# Mutating a minibinder against bacterial poly(A) polymerase

The target is a bacterial poly(A) polymerase, possibly a single domain of it.

Target sequence: MKVSNVTDVNKLFEVIDSCKGRVELVTGEGDRLNLKSKLAQYVSLANIFSVGTIPELELVAYEPEDIQKLMEFMING

Starting binder sequence: GKLTITRRRTRPLELTEEGREARRALLEIIEEAIAAEGRLTEAEEAEIDRRFKEIADIAGRYMREEGVEVRMTLDQ

Computed backbone of the complex, before any changes:
């Protein structure tokens, strides 16, 4: 499934905050940032502002409920 | 079940002056949070979070304007 943009970054973090389990940002270097931490959220946003070719960034969730919430957000915008 | 969402760009991100200021402000927030080692008052935490939310709005505009494509992969 392809989603063309993430239009509301604050809403994305709100959805992540509502998740019950881990939600991770996986960088191109393989680092895993636990986005249930506010500091990790700050760091993840800084990666978006990086200059140069943007590496692949993966948002990973594990609980079925959390996956459902994130899919609904990504589809609805 | 595991949901993986991958972001990709086909070209380098080019920041405006607003974007560079936002990045600088975000790095300041990160430094403040690290230096505090969890000792911020509720008012201080709220102010940092307010600053973060402003910066996140700017990032959202960049994603929309730069045509960032996001791929979702559901790992079973």
């Amino acid at each position: 499934m392809k989603v063309s943009n993430v239009t509301d970054v604050n809403k994305l973090f709100e959805v992540i905050d509502s998740c019950k389990g881990r939600v991770e940002l996986v960088t191109g270097e393989g680092d895993r940032l636990n986005l249930k931490s506010k500091l990790a959220q700050y760091v993840s946003l800084a990666n978006i502002f990086s200059v140069g070719t943007i590496p692949e960034l993966e948002l990973v969730a594990y609980e079925p409920e959390d996956i459902q919430k994130l899919m609904e957000f990504m589809i609805n915008g | 079940g595991k949901l993986t969402i991958t972001r990709r760009r086909t070209r380098p991100l080019e920041l405006t002056e607003e974007g560079r200021e936002a990045r600088r402000a975000l790095l300041e927030i990160i430094e403040e949070a690290i230096a505090a080692e969890g000792r911020l008052t509720e008012a201080e935490e709220a102010e940092i979070d307010r600053r973060f939310k402003e910066i996140a709005d700017i990032a959202g505009r960049y994603m929309r304007e730069e045509g960032v494509e996001v791929r979702m992969t559901l790992d079973q």

Every structure and outcome here is a computed prediction, and none has been tested by experiment.

## 1. K2E

K2E leaves predicted affinity essentially unchanged, so the starting design remains the incumbent. The lysine, on the binder's first strand, rests against target V60 near the positive target R32. Glutamate keeps the valine contact but lies near target E58, plausibly trading one repulsion for another.

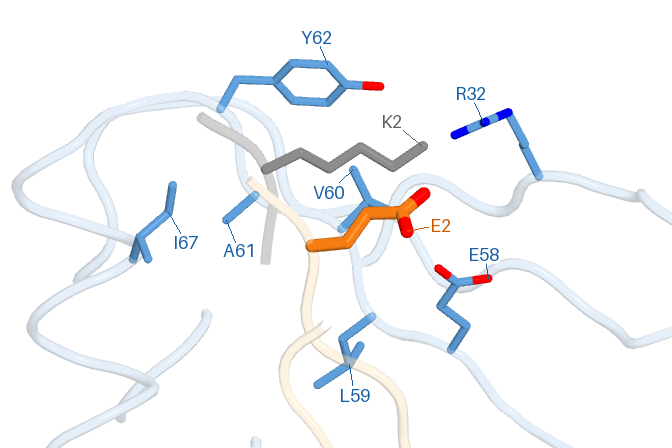
K2E near target R32, E58 and V60, with the old side chain in gray, the new one in orange and target residues in blue. Each close-up shows one of several predicted models, with close polar atoms joined by dashes; a bond that most other predictions lack is treated as absent in the text.

## 2. R8K and I55E

The variant with R8K and I55E is predicted to bind more weakly and is dropped. In the incumbent, binder R8 on the first strand forms a salt bridge with target E56, while binder I55 on the second helix lies against target L45 and F49. Neither new side chain can be placed reliably. A carboxylate beside those hydrophobic residues is a likely cost, but the two mutations cannot be separated.

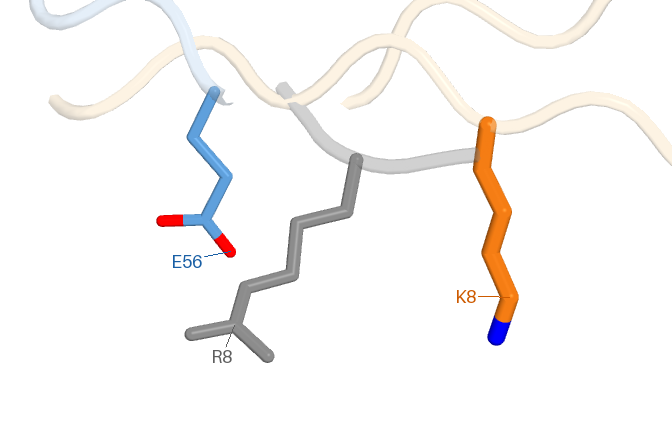
R8K shown with target E56.

## 3. I5V

With I5V, predicted affinity holds about level, and the incumbent stays. The isoleucine touches target L59 and M74, and its backbone hydrogen-bonds to that of L59. Valine still reaches the leucine but loses the methionine contact and the hydrogen bond. This strand position appears to tolerate a smaller branched hydrophobe.

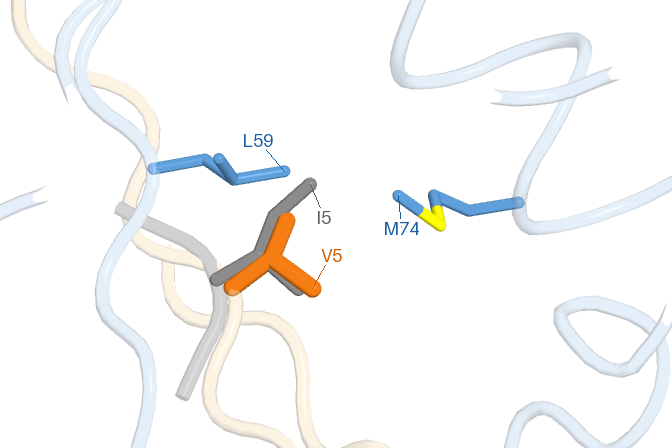
I5V beside target L59 and M74.

## 4. R8N and F52Y

Combining R8N with F52Y is expected to hurt binding, and neither is kept. Asparagine lacks the charge for a salt bridge with target E56. Binder F52, on the second helix, sits among target F13, Q41, Y42 and L45, where an added hydroxyl may be hard to accommodate. Either mutation could be responsible, and the modelled arrangement is too uncertain to show what the new residues do.

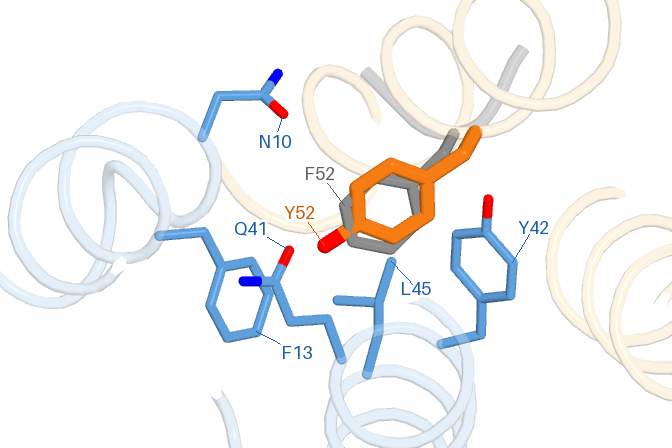
F52Y among target F13, Q41, Y42 and L45.

## 5. R7M

R7M increases predicted affinity greatly, and this variant becomes the incumbent. Both residues pair through the backbone with target L57, but arginine leans on target V6 whereas methionine reaches target L59. These neighbours are hydrophobic, so the likely gain comes from replacing a charge with a flexible nonpolar chain. Elsewhere, binder L74 meets target I67, and binder R8 loses its salt bridge to target E56.

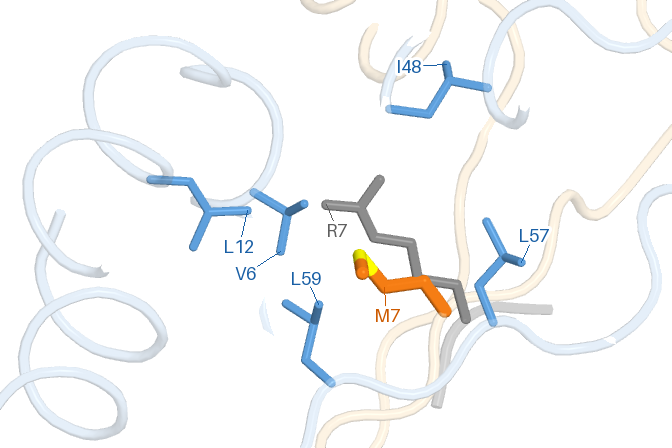
R7M surrounded by target V6, L12, I48, L57 and L59.

## 6. R9E

The R9E variant is expected to be a weaker binder than the incumbent and is set aside. From the loop after the first strand, binder R9 hydrogen-bonds to the backbone of target I48 and S50 and lies along target I54. Glutamate only grazes target P55. It cannot donate hydrogen bonds to backbone carbonyls as arginine can, which probably costs the loop an anchor.

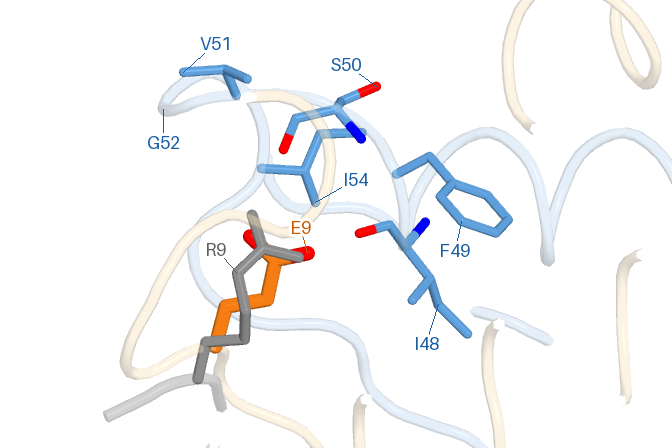
R9E near target I48, S50 and I54.

## 7. F52T

Predicted affinity decreases with F52T, so the phenylalanine stays. Its ring spans target F13, Q41, Y42 and L45, while threonine reaches only Y42. The small polar side chain presumably leaves this largely hydrophobic pocket underfilled. Size may not be the whole requirement, since tyrosine here is also part of an unfavourable pair in variant 4.

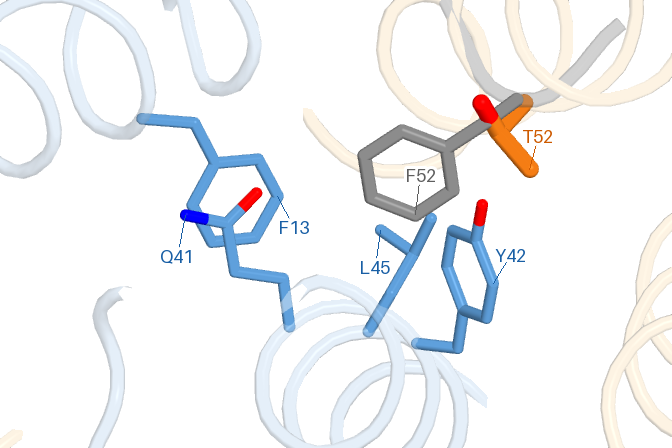
F52T with target F13, Q41, Y42 and L45.

## 8. V68P

The V68P variant is predicted to bind more tightly and takes over as the incumbent, carrying R7M with it. The valine, in the loop before the binder's second strand, has no consistent target contact, and proline only brushes target N5 and I54. Contacts also shift at a distance: binder I5 regains target L59, and binder M7 moves from that leucine to target I48. Proline's own contacts explain little, but its restricted backbone may help set the loop's shape.

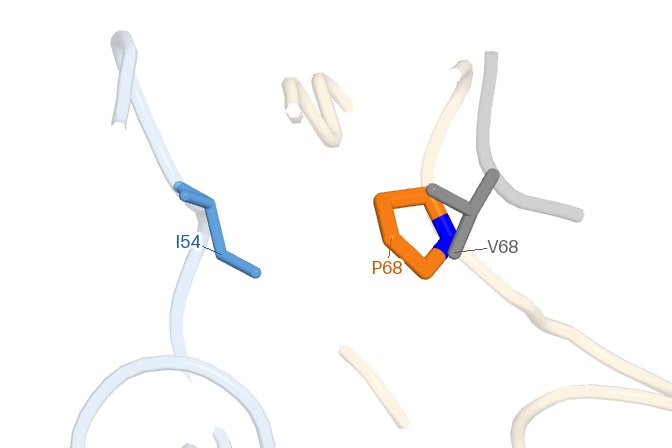
V68P shown with target I54.

## 9. G60N and R71Y

Together, G60N and R71Y decrease predicted affinity and are discarded. Binder G60, on the second helix, just skims target T7 and V9. Asparagine contacts target T7 and D8 and hydrogen-bonds to the backbone of V9. At binder position 71, arginine and tyrosine both rest against target K2. Meanwhile binder I5 loses target L59, and binder R9 loses its hydrogen bond to target S50. Local gains may come at the expense of the wider fit, though neither mutation can be singled out.

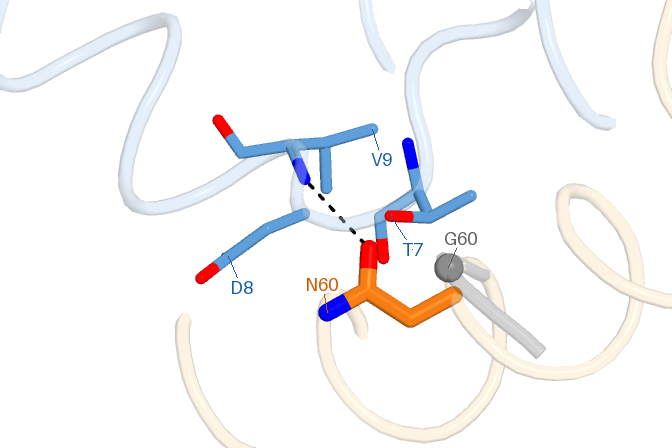
G60N beside target T7, D8 and V9.

## 10. K2E

K2E, now made alongside R7M and V68P, has no appreciable effect on predicted affinity and is not adopted. Lysine and glutamate both lie across target V60 and Y62. Charge reversal has now been neutral in two backgrounds, suggesting that the sign of the charge matters little here.

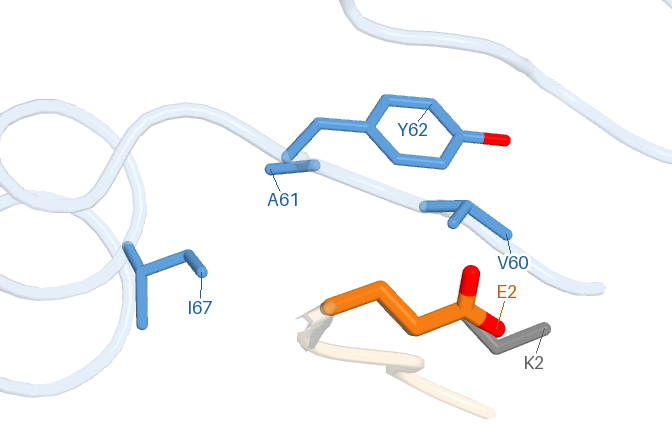
K2E near target V60, A61 and Y62.

## 11. R11L

R11L is expected to hurt binding, and the incumbent stands. The arginine, in the binder's first loop, makes glancing contact with target G52 and T53, while leucine finds no lasting partner. Nearby, binder R8 loses target P55 and binder R9 loses its hydrogen bond to target S50, although the helices gain hydrophobic contacts. A nonpolar residue with nothing to cover may unsettle this loop.

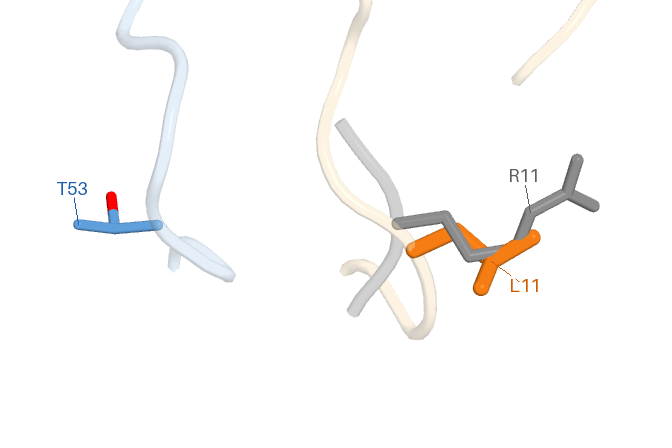
R11L shown with target T53.

## 12. T4I

The T4I variant is predicted to bind about as tightly as the incumbent, which is retained. Threonine on the first strand touches target E58, and isoleucine adds target V60. Both are beta-branched and suit a strand, and the extra nonpolar contact seems to be worth little.

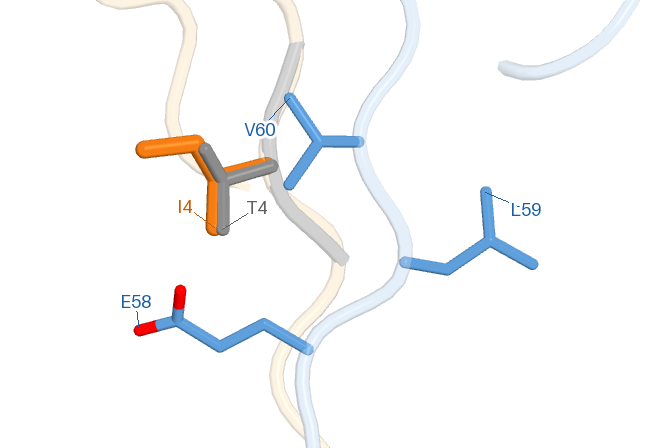
T4I alongside target E58, L59 and V60.

## 13. A22W

A22W gives what is expected to be a weaker binder, so alanine is kept. Either residue contacts target F49 from the first helix, but with tryptophan, binder L15 loses its hold on target F49 and V51. The indole probably crowds a site that other binder side chains already serve, and new contacts from the second helix do not make up for it.

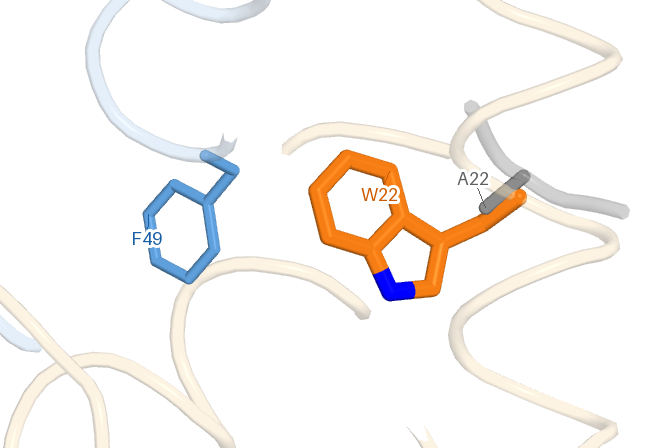
A22W next to target F49.

## 14. T10E

Predicted affinity is about the same with T10E, and the incumbent is unchanged. Threonine and glutamate alike only graze target T53 from the binder's first loop. Other contacts appear, including a hydrogen bond from binder R9 to target S50, without a net benefit. The position looks peripheral.

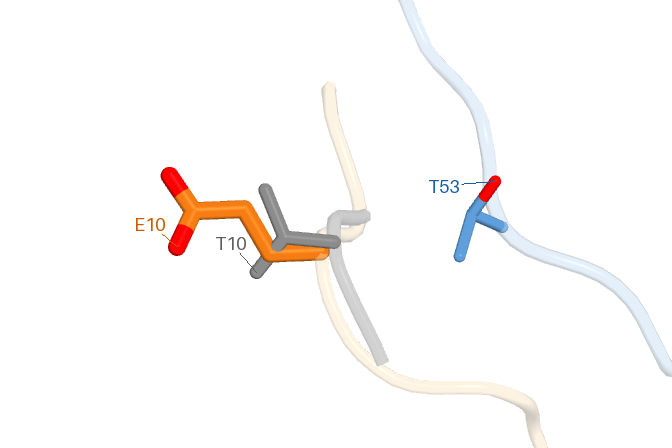
T10E near target T53.

## 15. K2W and V70T

With K2W and V70T together, predicted affinity increases, and both join R7M and V68P in the new incumbent. Tryptophan covers target V60 and Y62, as lysine does. On the binder's second strand, threonine preserves valine's backbone pairing and side-chain contact with target V3 and adds a hydrogen bond to target N5. A broader ring surface and a well-placed hydroxyl are both plausible gains, and this variant alone cannot divide the credit.

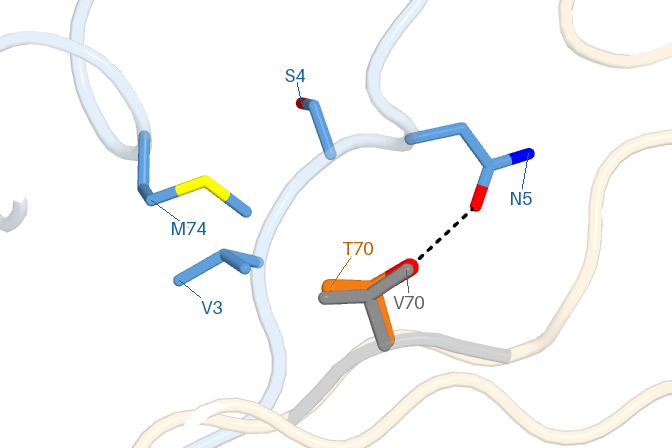
V70T with target V3, S4, N5 and M74.

## 16. R11K and A56L

The variant carrying R11K and A56L is predicted to bind far more weakly and is rejected. Binder residue 11 stays at the margin, brushing target G52 and T53 instead of I54. On the second helix, binder A56 touches only target V9, whereas leucine also reaches target N10, F13 and L45. At the same time, binder K53 stops resting against target N10, and the binder's M7 side chain loses target V6 and L57. Leucine may be wedging the surfaces apart, although a contribution from R11K cannot be excluded.

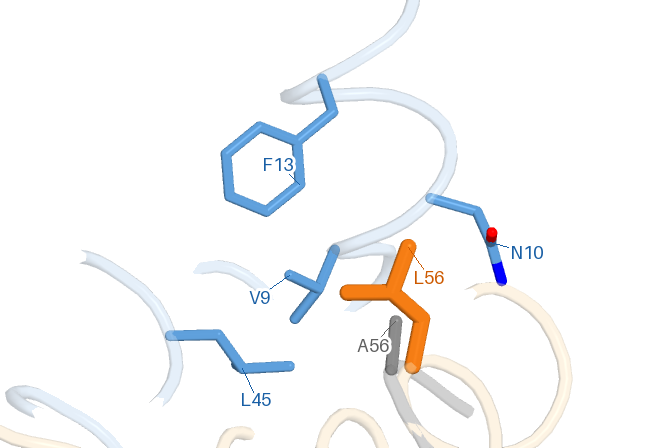
A56L among target V9, N10, F13 and L45.

## 17. T70V

The reversion T70V decreases predicted affinity, so threonine stays. Valine maintains the pairing and contact with target V3 but cannot hydrogen-bond to target N5, and the bond from the binder's P68 backbone to that asparagine disappears too. Because binder W2 is held constant, this comparison isolates position 70. The two side chains are nearly the same shape, which points to the hydroxyl as the useful feature.

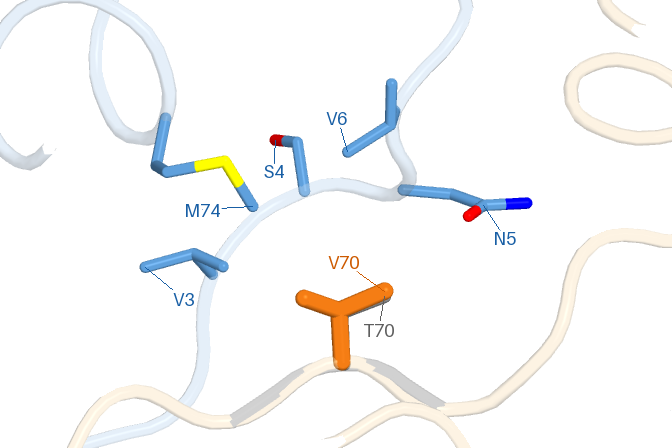
T70V beside target V3, N5 and V6.

## 18. M7I and L15R

M7I with L15R is expected to hurt binding badly, and the incumbent is kept. Isoleucine retains the backbone hydrogen bond to target L57 but lacks methionine's side-chain contacts with target V6 and L57. In the first loop, binder L15 lies against target F49, while arginine makes no persistent contact. Branching near the backbone may limit the reach of residue 7, and a charge is a poor substitute for leucine at a hydrophobic patch. Their separate costs are unknown.

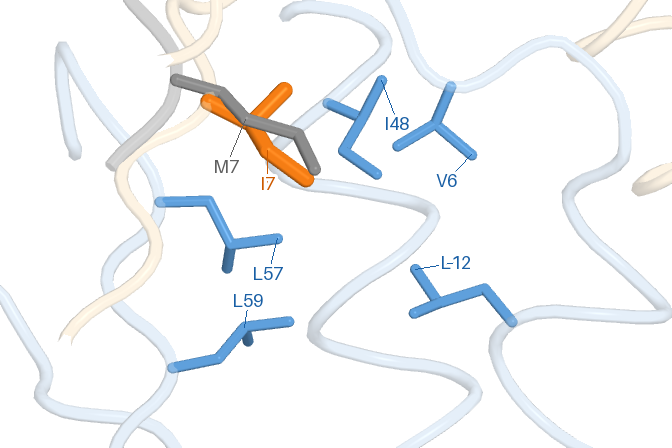
M7I amid target V6, L12, I48, L57 and L59.

## The final design

The best design overall is variant 15, which carries K2W, R7M, V68P and V70T. It is predicted to bind far more tightly than the start, and its interface is modelled with confidence.

Final binder sequence: GWLTITMRRTRPLELTEEGREARRALLEIIEEAIAAEGRLTEAEEAEIDRRFKEIADIAGRYMREEGPETRMTLDQ

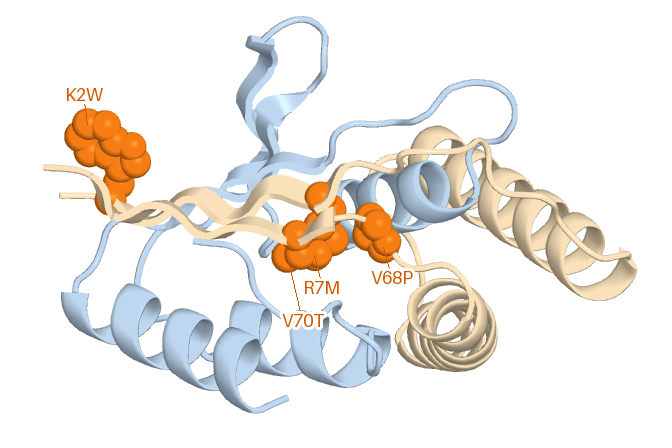
The whole final complex, with the target in pale blue, the binder in pale orange and the side chains that differ from the start as orange spheres.

## What this target wants from a binder

The predictions favor backbone pairing through both binder strands, with the helices covering a hydrophobic face. Binder L3, I5 and M7 pair with target A61, L59 and L57, while binder T70 and M72 pair with target V3 and M1. The clearest gain comes from a flexible, nonpolar methionine at binder position 7. Threonine is favored at position 70, where it can hydrogen-bond to target N5, and proline at 68, perhaps for its backbone shape. Tryptophan fits at position 2, but its own benefit is unproven.

On the helices, binder L26, I30, F52 and I55 cover the target surface around Y42, L45 and F49. The predictions favor a large nonpolar ring at binder position 52 and a small residue at 22. Less certainly, since the evidence comes from paired mutations, they favor small residues at 56 and 60 and hydrophobes at 15 and 55. Binder D49 and D57 make polar contacts with target K38 and N10, though no variant tests them.

In the binder's first loop, arginine is preferred to glutamate at position 9 and to leucine at 11. More broadly, the predictions argue against putting charge on the hydrophobic patches, underfilling the pocket around binder F52, or adding bulk where a small residue already fits, even when the larger side chain makes more contacts.